The target is a stefin-C-like protein from Cebidichthys violaceus.

Target sequence: MTSQLTSTDLVTMAGAEGWSDTMDANQEIQTICDQEKPQVQTMTGANYVDFKAVKYRNKSVRGGQNLIIKVFVGEDDYIHLSLYEPFDGKVQIRGVKQKRTKEDELTPFPN

Starting nanobody, numbered sequentially along the chain: QVQLQESGGGLVQPGGSLRLSCAASGTLSIYGVYGWYRQAPGKERELVASINGAGGTLYAESVEGRFTISRDNVKNTLYLQMNSLKPEDTAMYYCRDIRTDSWGQGTQVTVSS

Predicted starting complex, target first:
């Protein structure tokens, strides 16, 4: 709630700080994660046995949406995925952070 | 059989900056995944950062916030901007085409007062 309190945020409406609250992942989010898993493994060098989406946030942008997803990867270990999902194209991985905890907040990745 | 050639290594004081370059002999694939790795004496080679065709990145926790990987698809060159360097960053740095398992020759970075 409080992240959207400044007048500057209101003035920069398009693409502004319109991130959702953290929500429980659903089947749609899990499907996106499963589709992207091979490239995530290439980028991290890991071979994930568990790859379960647990939480996410989204932000509507022109042309699609941005997603940040917390993914359980086993043994109390988590990663965060930053994705762009265009309305009419393939999902793009914009960033991966490894060695996250269950408690780590889903913060937007720096540009 | 893409050939990779690193440059930009050297000796720098703690807190300093260096920019490494990795020139590819051919076109960097829009579907490729490329990375920088490092190996300190007596240690195993470790992933420092990787980048995909869309510009998506991953960083090792030890360098996050200090290092930036990028790619220039016109010059077919990968970069690693290294800021706030620490003695622990001393290593031979290698670039890699991860999908084809192709490596450069390495460039030495030494952080020492």
């Amino acid at each position: 709630m409080t992240s959207q309190l400044t007048s500057t945020d209101l003035v920069t409406m398009a693409g502004a700080e319109g991130w959702s609250d953290t929500m429980d992942a659903n089947q749609e989010i899990q499907t996106i994660c499963d589709q992207e898993k091979p490239q995530v493994q290439t980028m991290t060098g890991a071979n994930y046995v568990d790859f379960k989406a647990v939480k996410y946030r989204n932000k509507s942008v022109r042309g699609g949406q941005n997603l940040i997803i917390k993914v359980f990867v086993g043994e109390d270990d988590y990663i965060h995925l930053s994705l762009y999902e265009p309305f009419d194209g393939k999902v793009q991985i914009r960033g991966v952070k490894q060695k996250r905890t269950k408690e780590d907040e889903l913060t937007p990745f720096p540009n | 059989q893409v050939q990779l050639q690193e440059s930009g290594g050297g000796l720098v004081q703690p807190g300093g900056s260096l920019r490494l370059s990795c020139a590819a002999s051919g076109t960097l694939s829009i579907y490729g995944v490329y990375g920088w790795y490092r190996q300190a004496p007596g240690k195993e080679r470790e992933l420092v950062a990787s980048i995909n065709g869309a510009g998506g990145t991953l960083y090792a926790e030890s360098v996050e916030g200090r290092f930036t990987i990028s790619r220039d698809n016109v010059k077919n060159t990968l970069y690693l901007q290294m800021n706030s360097l620490k003695p622990e960053d001393t290593a031979m740095y290698y670039c890699r085409d991860i999908r084809t398992d192709s490596w450069g020759q390495g460039t030495q970075v030494t952080v020492s007062s």

All structures and binding outcomes here come from prediction, not measurement.

Should S50P/L58F be adopted, the target is predicted to be held far more weakly than by the starting design, our first reference. In that design, CDR2 residue S50 hydrogen-bonds to the backbone of target M43, while L58 packs against target M43, T44, V96 and Q98. The mutant has no reliable pose. Losing the hydroxyl or crowding in a ring could each be responsible.

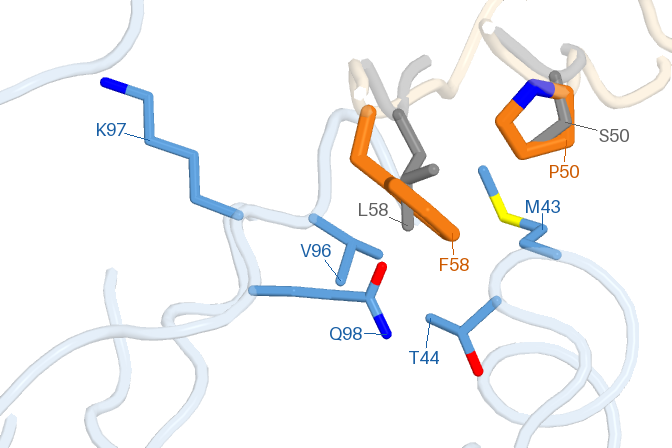
S50P/L58F overlaid on the reference pose near target M43, T44, V96 and Q98, with old side chains gray, new ones orange and target residues blue. The close-ups each come from a single predicted structure, whose polar contacts are dashed; only those that persist from model to model count as bonds in the text.

For N52D, computed binding is far weaker than the reference's. N52 in CDR2 hydrogen-bonds to target Q39 and the backbone of target I93, and packs against Q39 and M43. With aspartate the model finds no convincing placement, plausibly because a carboxylate cannot donate hydrogen bonds as the amide does.

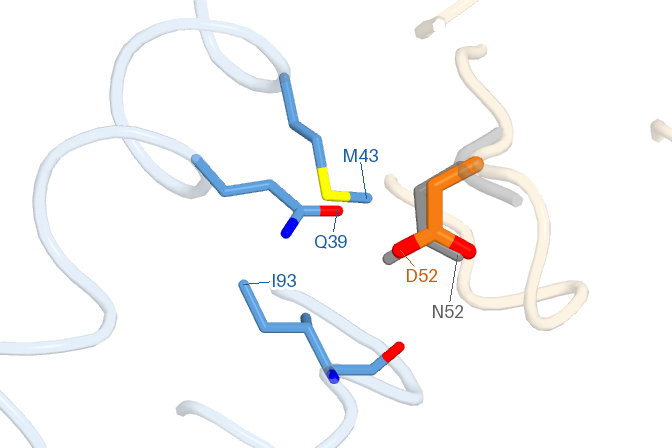
N52D overlaid on the reference pose beside target Q39, M43 and I93.

A54N has essentially no effect on predicted binding. This CDR2 position rests against target Q92 either way, and asparagine adds a hydrogen bond to it, perhaps worth little where water can do the same job. A54 stays.

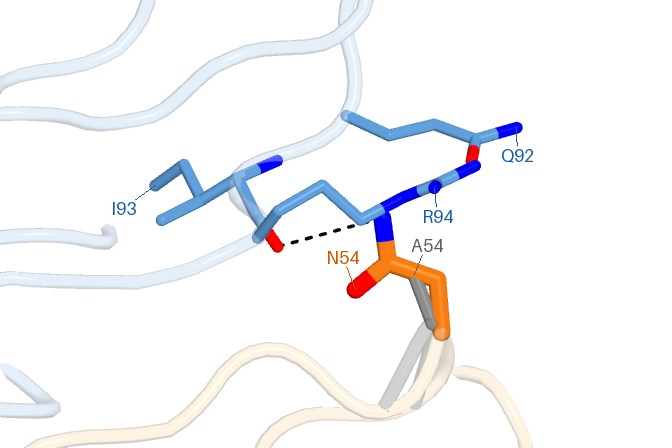
A54N beside target Q92, I93 and R94.

With G56M, expect the target to be held much more weakly. G56 in CDR2 only grazes target M43, I93, R94 and G95, yet methionine leaves no dependable pose. Glycine may be what lets the loop lie so close to the target strand.

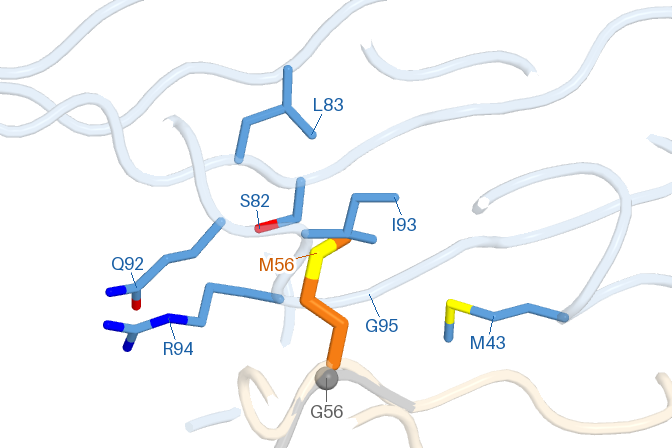
G56M overlaid on the reference pose near target M43 and Q92 through G95.

The T57K mutant binds more strongly in the model and becomes the reference. CDR2 residue T57 forms backbone-to-backbone hydrogen bonds with target R94 and V96. Lysine keeps only the pairing with V96, and binder N52 stops packing against target Q39, so the contacts don't explain the gain.

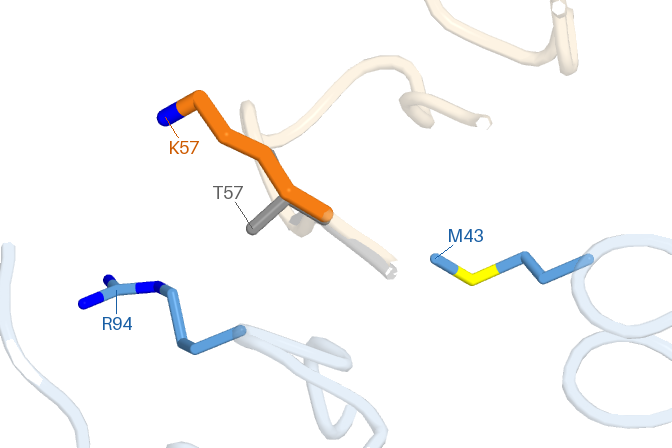
T57K beside target M43 and R94.

L58S greatly improves predicted binding and is carried forward. Serine keeps leucine's contacts with target M43 and V96, gives up T44, and hydrogen-bonds to Q98 instead of packing against it. Binder S50 now packs on target M43, the backbone of binder Y59 bonds to target Q98, and framework E64 gains a salt bridge to target R100. The smaller side chain seems to let this whole stretch settle closer.

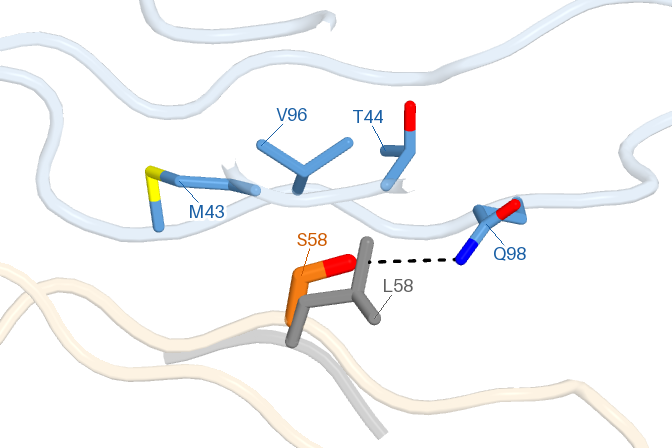
L58S among target M43, T44, V96 and Q98.

If G56I/Y59L goes in, the modelled grip on the target is far weaker, with no trustworthy pose. Y59 in CDR2 bonds to target Q98 through its backbone, which leucine could also do. I therefore suspect the branched side chain replacing G56, though the pair doesn't separate them.

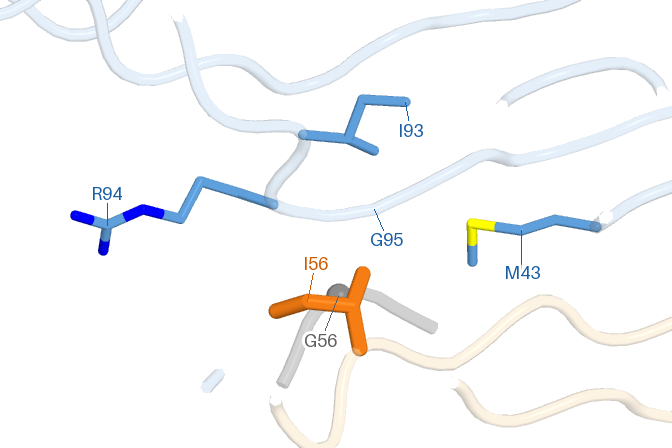
G56I beside target M43, I93, R94 and G95.

For G56R/K57R, predicted binding falls far below the reference. Neither the light contact of G56 nor the backbone pairing of K57 with target V96 can be traced, since the complex is too uncertain. Arginine at 57 is conservative, making position 56 the likelier culprit.

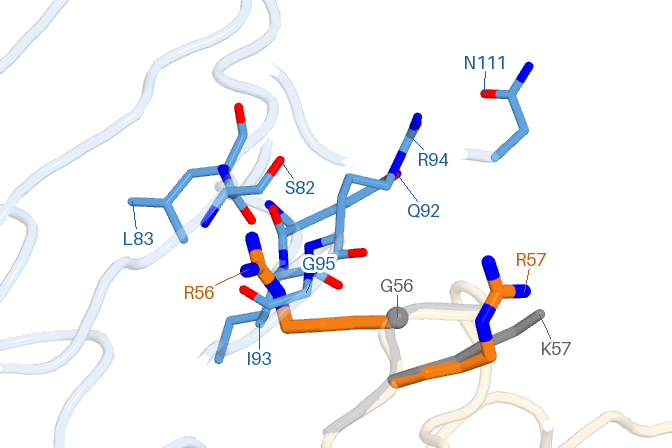
G56R/K57R overlaid on the reference pose near target S82, L83 and Q92 through G95.

G56L sharply weakens computed binding. Leucine might seem a good partner for target M43 and I93, which the glycine brushes, but no credible pose results. Hydrophobic character apparently cannot make up for a lack of room.

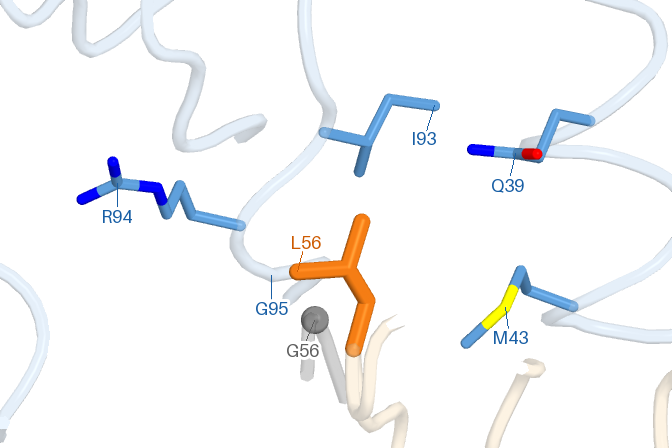
G56L beside target Q39, M43 and I93 through G95.

Adopt Y31D/A54E and the target is predicted to be held more tightly, making this the new reference. Position 31 in CDR1 has no persistent target contact before or after, and E54 packs against target Q92 as alanine did. Added negative charge might suit a target strand carrying R94 and K97, but no new salt bridge appears, and neither mutation can take the credit alone.

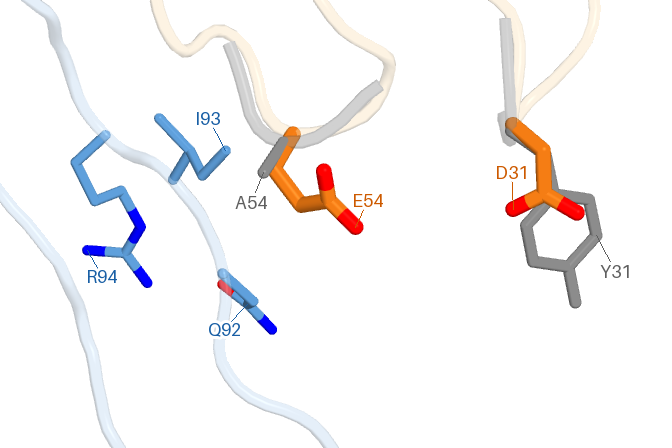
Y31D/A54E with target Q92, I93 and R94.

With G56R by itself, modelled binding is far weaker than the reference's. The glycine's glancing contact with the target strand gives way to an unresolved pose, so this arginine is damaging without K57R. Bulk is the probable cause, perhaps compounded by repulsion from target R94.

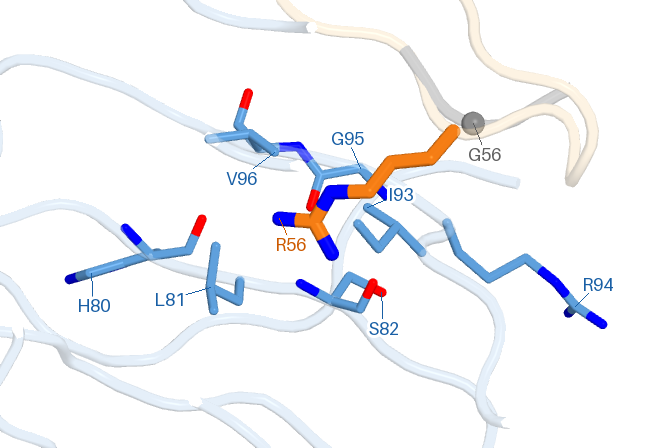
G56R overlaid on the reference pose near target H80 through S82 and I93 through V96.

N52K/S58N is predicted to weaken binding severely. It replaces both the amide linking target Q39 to the I93 backbone and the serine tucked against target M43 and V96, and the nanobody can no longer be placed reliably. Lysine is probably too long to reproduce the N52 bonds, though asparagine at 58 may contribute.

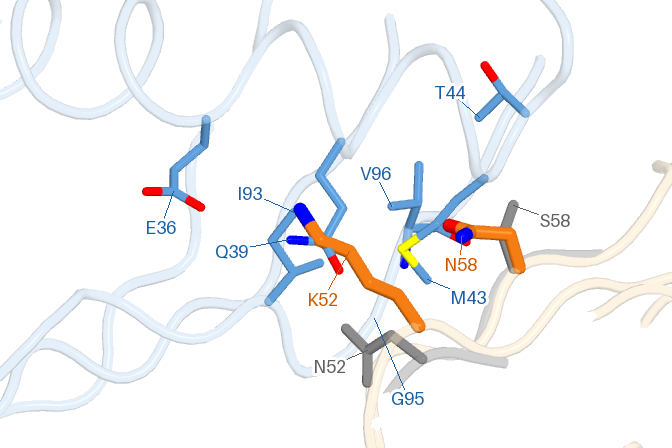
N52K/S58N overlaid on the reference pose near target Q39, M43, I93 and V96.

Should S58D/R99Y be adopted, the expected hold on the target is much weaker, and the pose is uncertain. R99 in CDR3 only skims target Q39 in the reference, whereas S58 sits against target M43 and V96. Putting a charge beside those hydrophobic residues looks costly, but the tyrosine cannot be cleared.

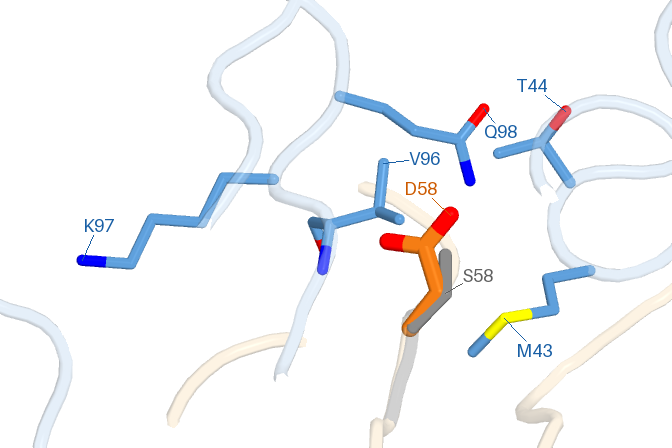
S58D overlaid on the reference pose near target M43, T44 and V96 through Q98.

The G56A mutant's predicted binding is far below the reference's. Alanine packs against target I93 and R94, where glycine made only light contact. Meanwhile binder V33 and N52 both lose their packing on target M43, and N52 loses its bond to the target I93 backbone. Even a methyl group appears to push the loop out of place, which fits the larger substitutions here.

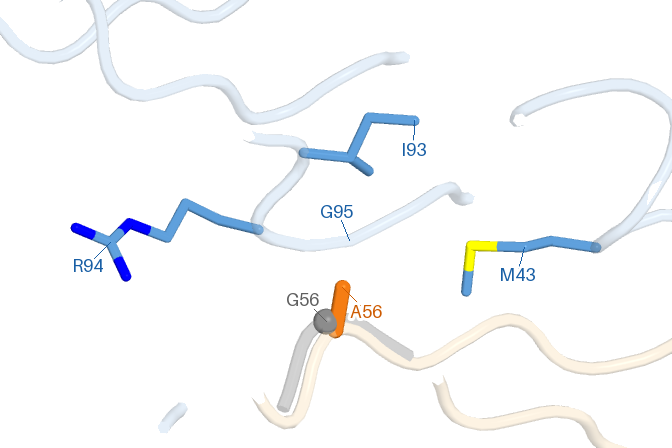
G56A beside target M43, I93, R94 and G95.

I98Y weakens binding in the prediction. This CDR3 position packs against T42 on the target helix with either side chain, and CDR1 residue V33 gains contact with target Q39. The ring may fit less well, but the contacts give no clear reason for the loss.

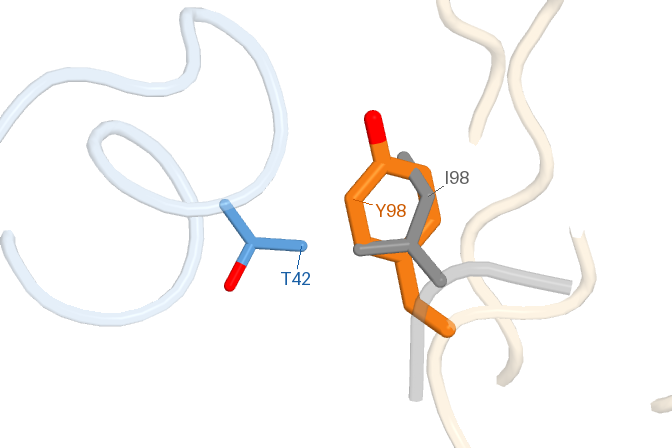
I98Y beside target T42.

With E54Y/I98S, the target should be held about equally tightly in the model, so the reference stands. Tyrosine takes over the packing on target Q92, while serine hardly reaches target T42. Binder V33 gains contact with target Q39, and binder S58 loses contact with target V96. Both positions seem forgiving, although opposing effects could be cancelling.

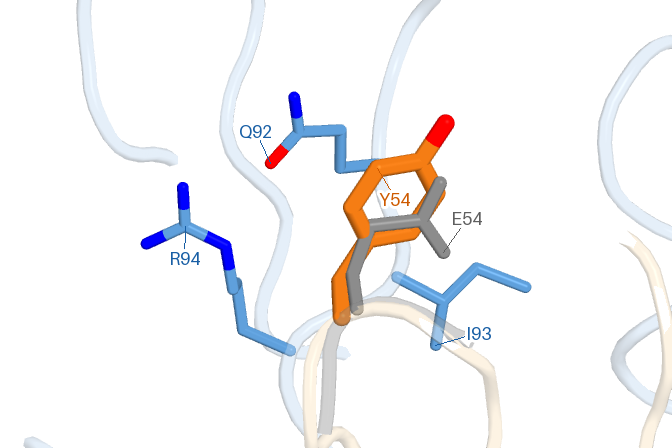
E54Y beside target Q92, I93 and R94.

For the reversion K57T, computed binding is on par with the reference, and K57 is retained. Threonine restores the backbone pairing with target R94 alongside that with V96. Lysine's earlier advantage doesn't show in this background, suggesting that the main chain matters more here than the side chain.

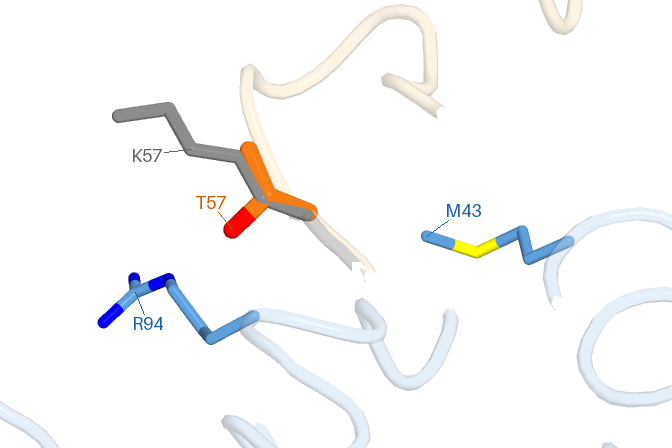
K57T beside target M43 and R94.

N52V/Y59W greatly weakens predicted binding. Valine packs against target Q39 and M43 but cannot make the asparagine's hydrogen bonds to Q39 and I93, while W59 keeps the backbone bond to target Q98. Binder E54, K57 and E64 gain contacts with target Q92, R94 and K97 respectively, without rescuing it. The missing amide is the likeliest cause, in line with N52D, though tryptophan's share is unknown.

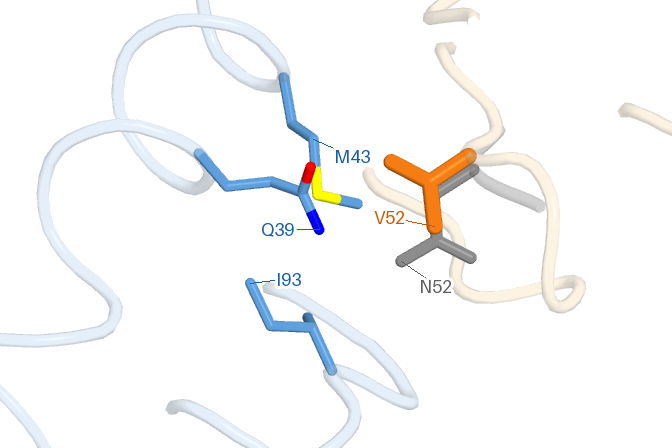
N52V beside target Q39, M43 and I93.

The best design overall is Y31D/A54E/T57K/L58S, with a confidently modelled interface and far stronger predicted binding than the start.

Final sequence: QVQLQESGGGLVQPGGSLRLSCAASGTLSIDGVYGWYRQAPGKERELVASINGEGGKSYAESVEGRFTISRDNVKNTLYLQMNSLKPEDTAMYYCRDIRTDSWGQGTQVTVSS

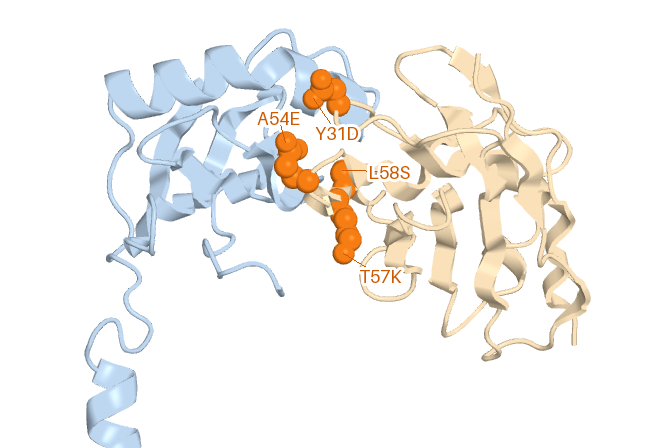
The final complex, with the target pale blue, the nanobody pale orange and the mutated side chains as orange spheres.

The predictions favor a binder whose CDR2 lies close against both the target helix around M43 and the strand from Q92 to K97. Keep glycine at binder position 56, and asparagine at 52 to link target Q39 with the I93 backbone. Position 58 does best with a small, neutral serine against target M43 and V96. Its own hydrogen bond to target Q98 is absent from the final model, so size probably matters more. Preserve binder S50's bond to the target M43 backbone, and the main-chain bonds from binder 57 and 59 to target V96 and Q98.

Around that core, binder V33, L47 and I98 supply aliphatic packing on target T42, M43 and T44, while framework E61 and E64 meet target K99 and R100. Positions 54 and 57 allow some variety, and acidic residues at 31 and 54 are favored as a pair. Avoid any side chain at 56, loss of the amide at 52 and tyrosine at 98. Treat larger or charged replacements for S58 with caution, bearing in mind that F, N and D each fared badly only alongside another mutation.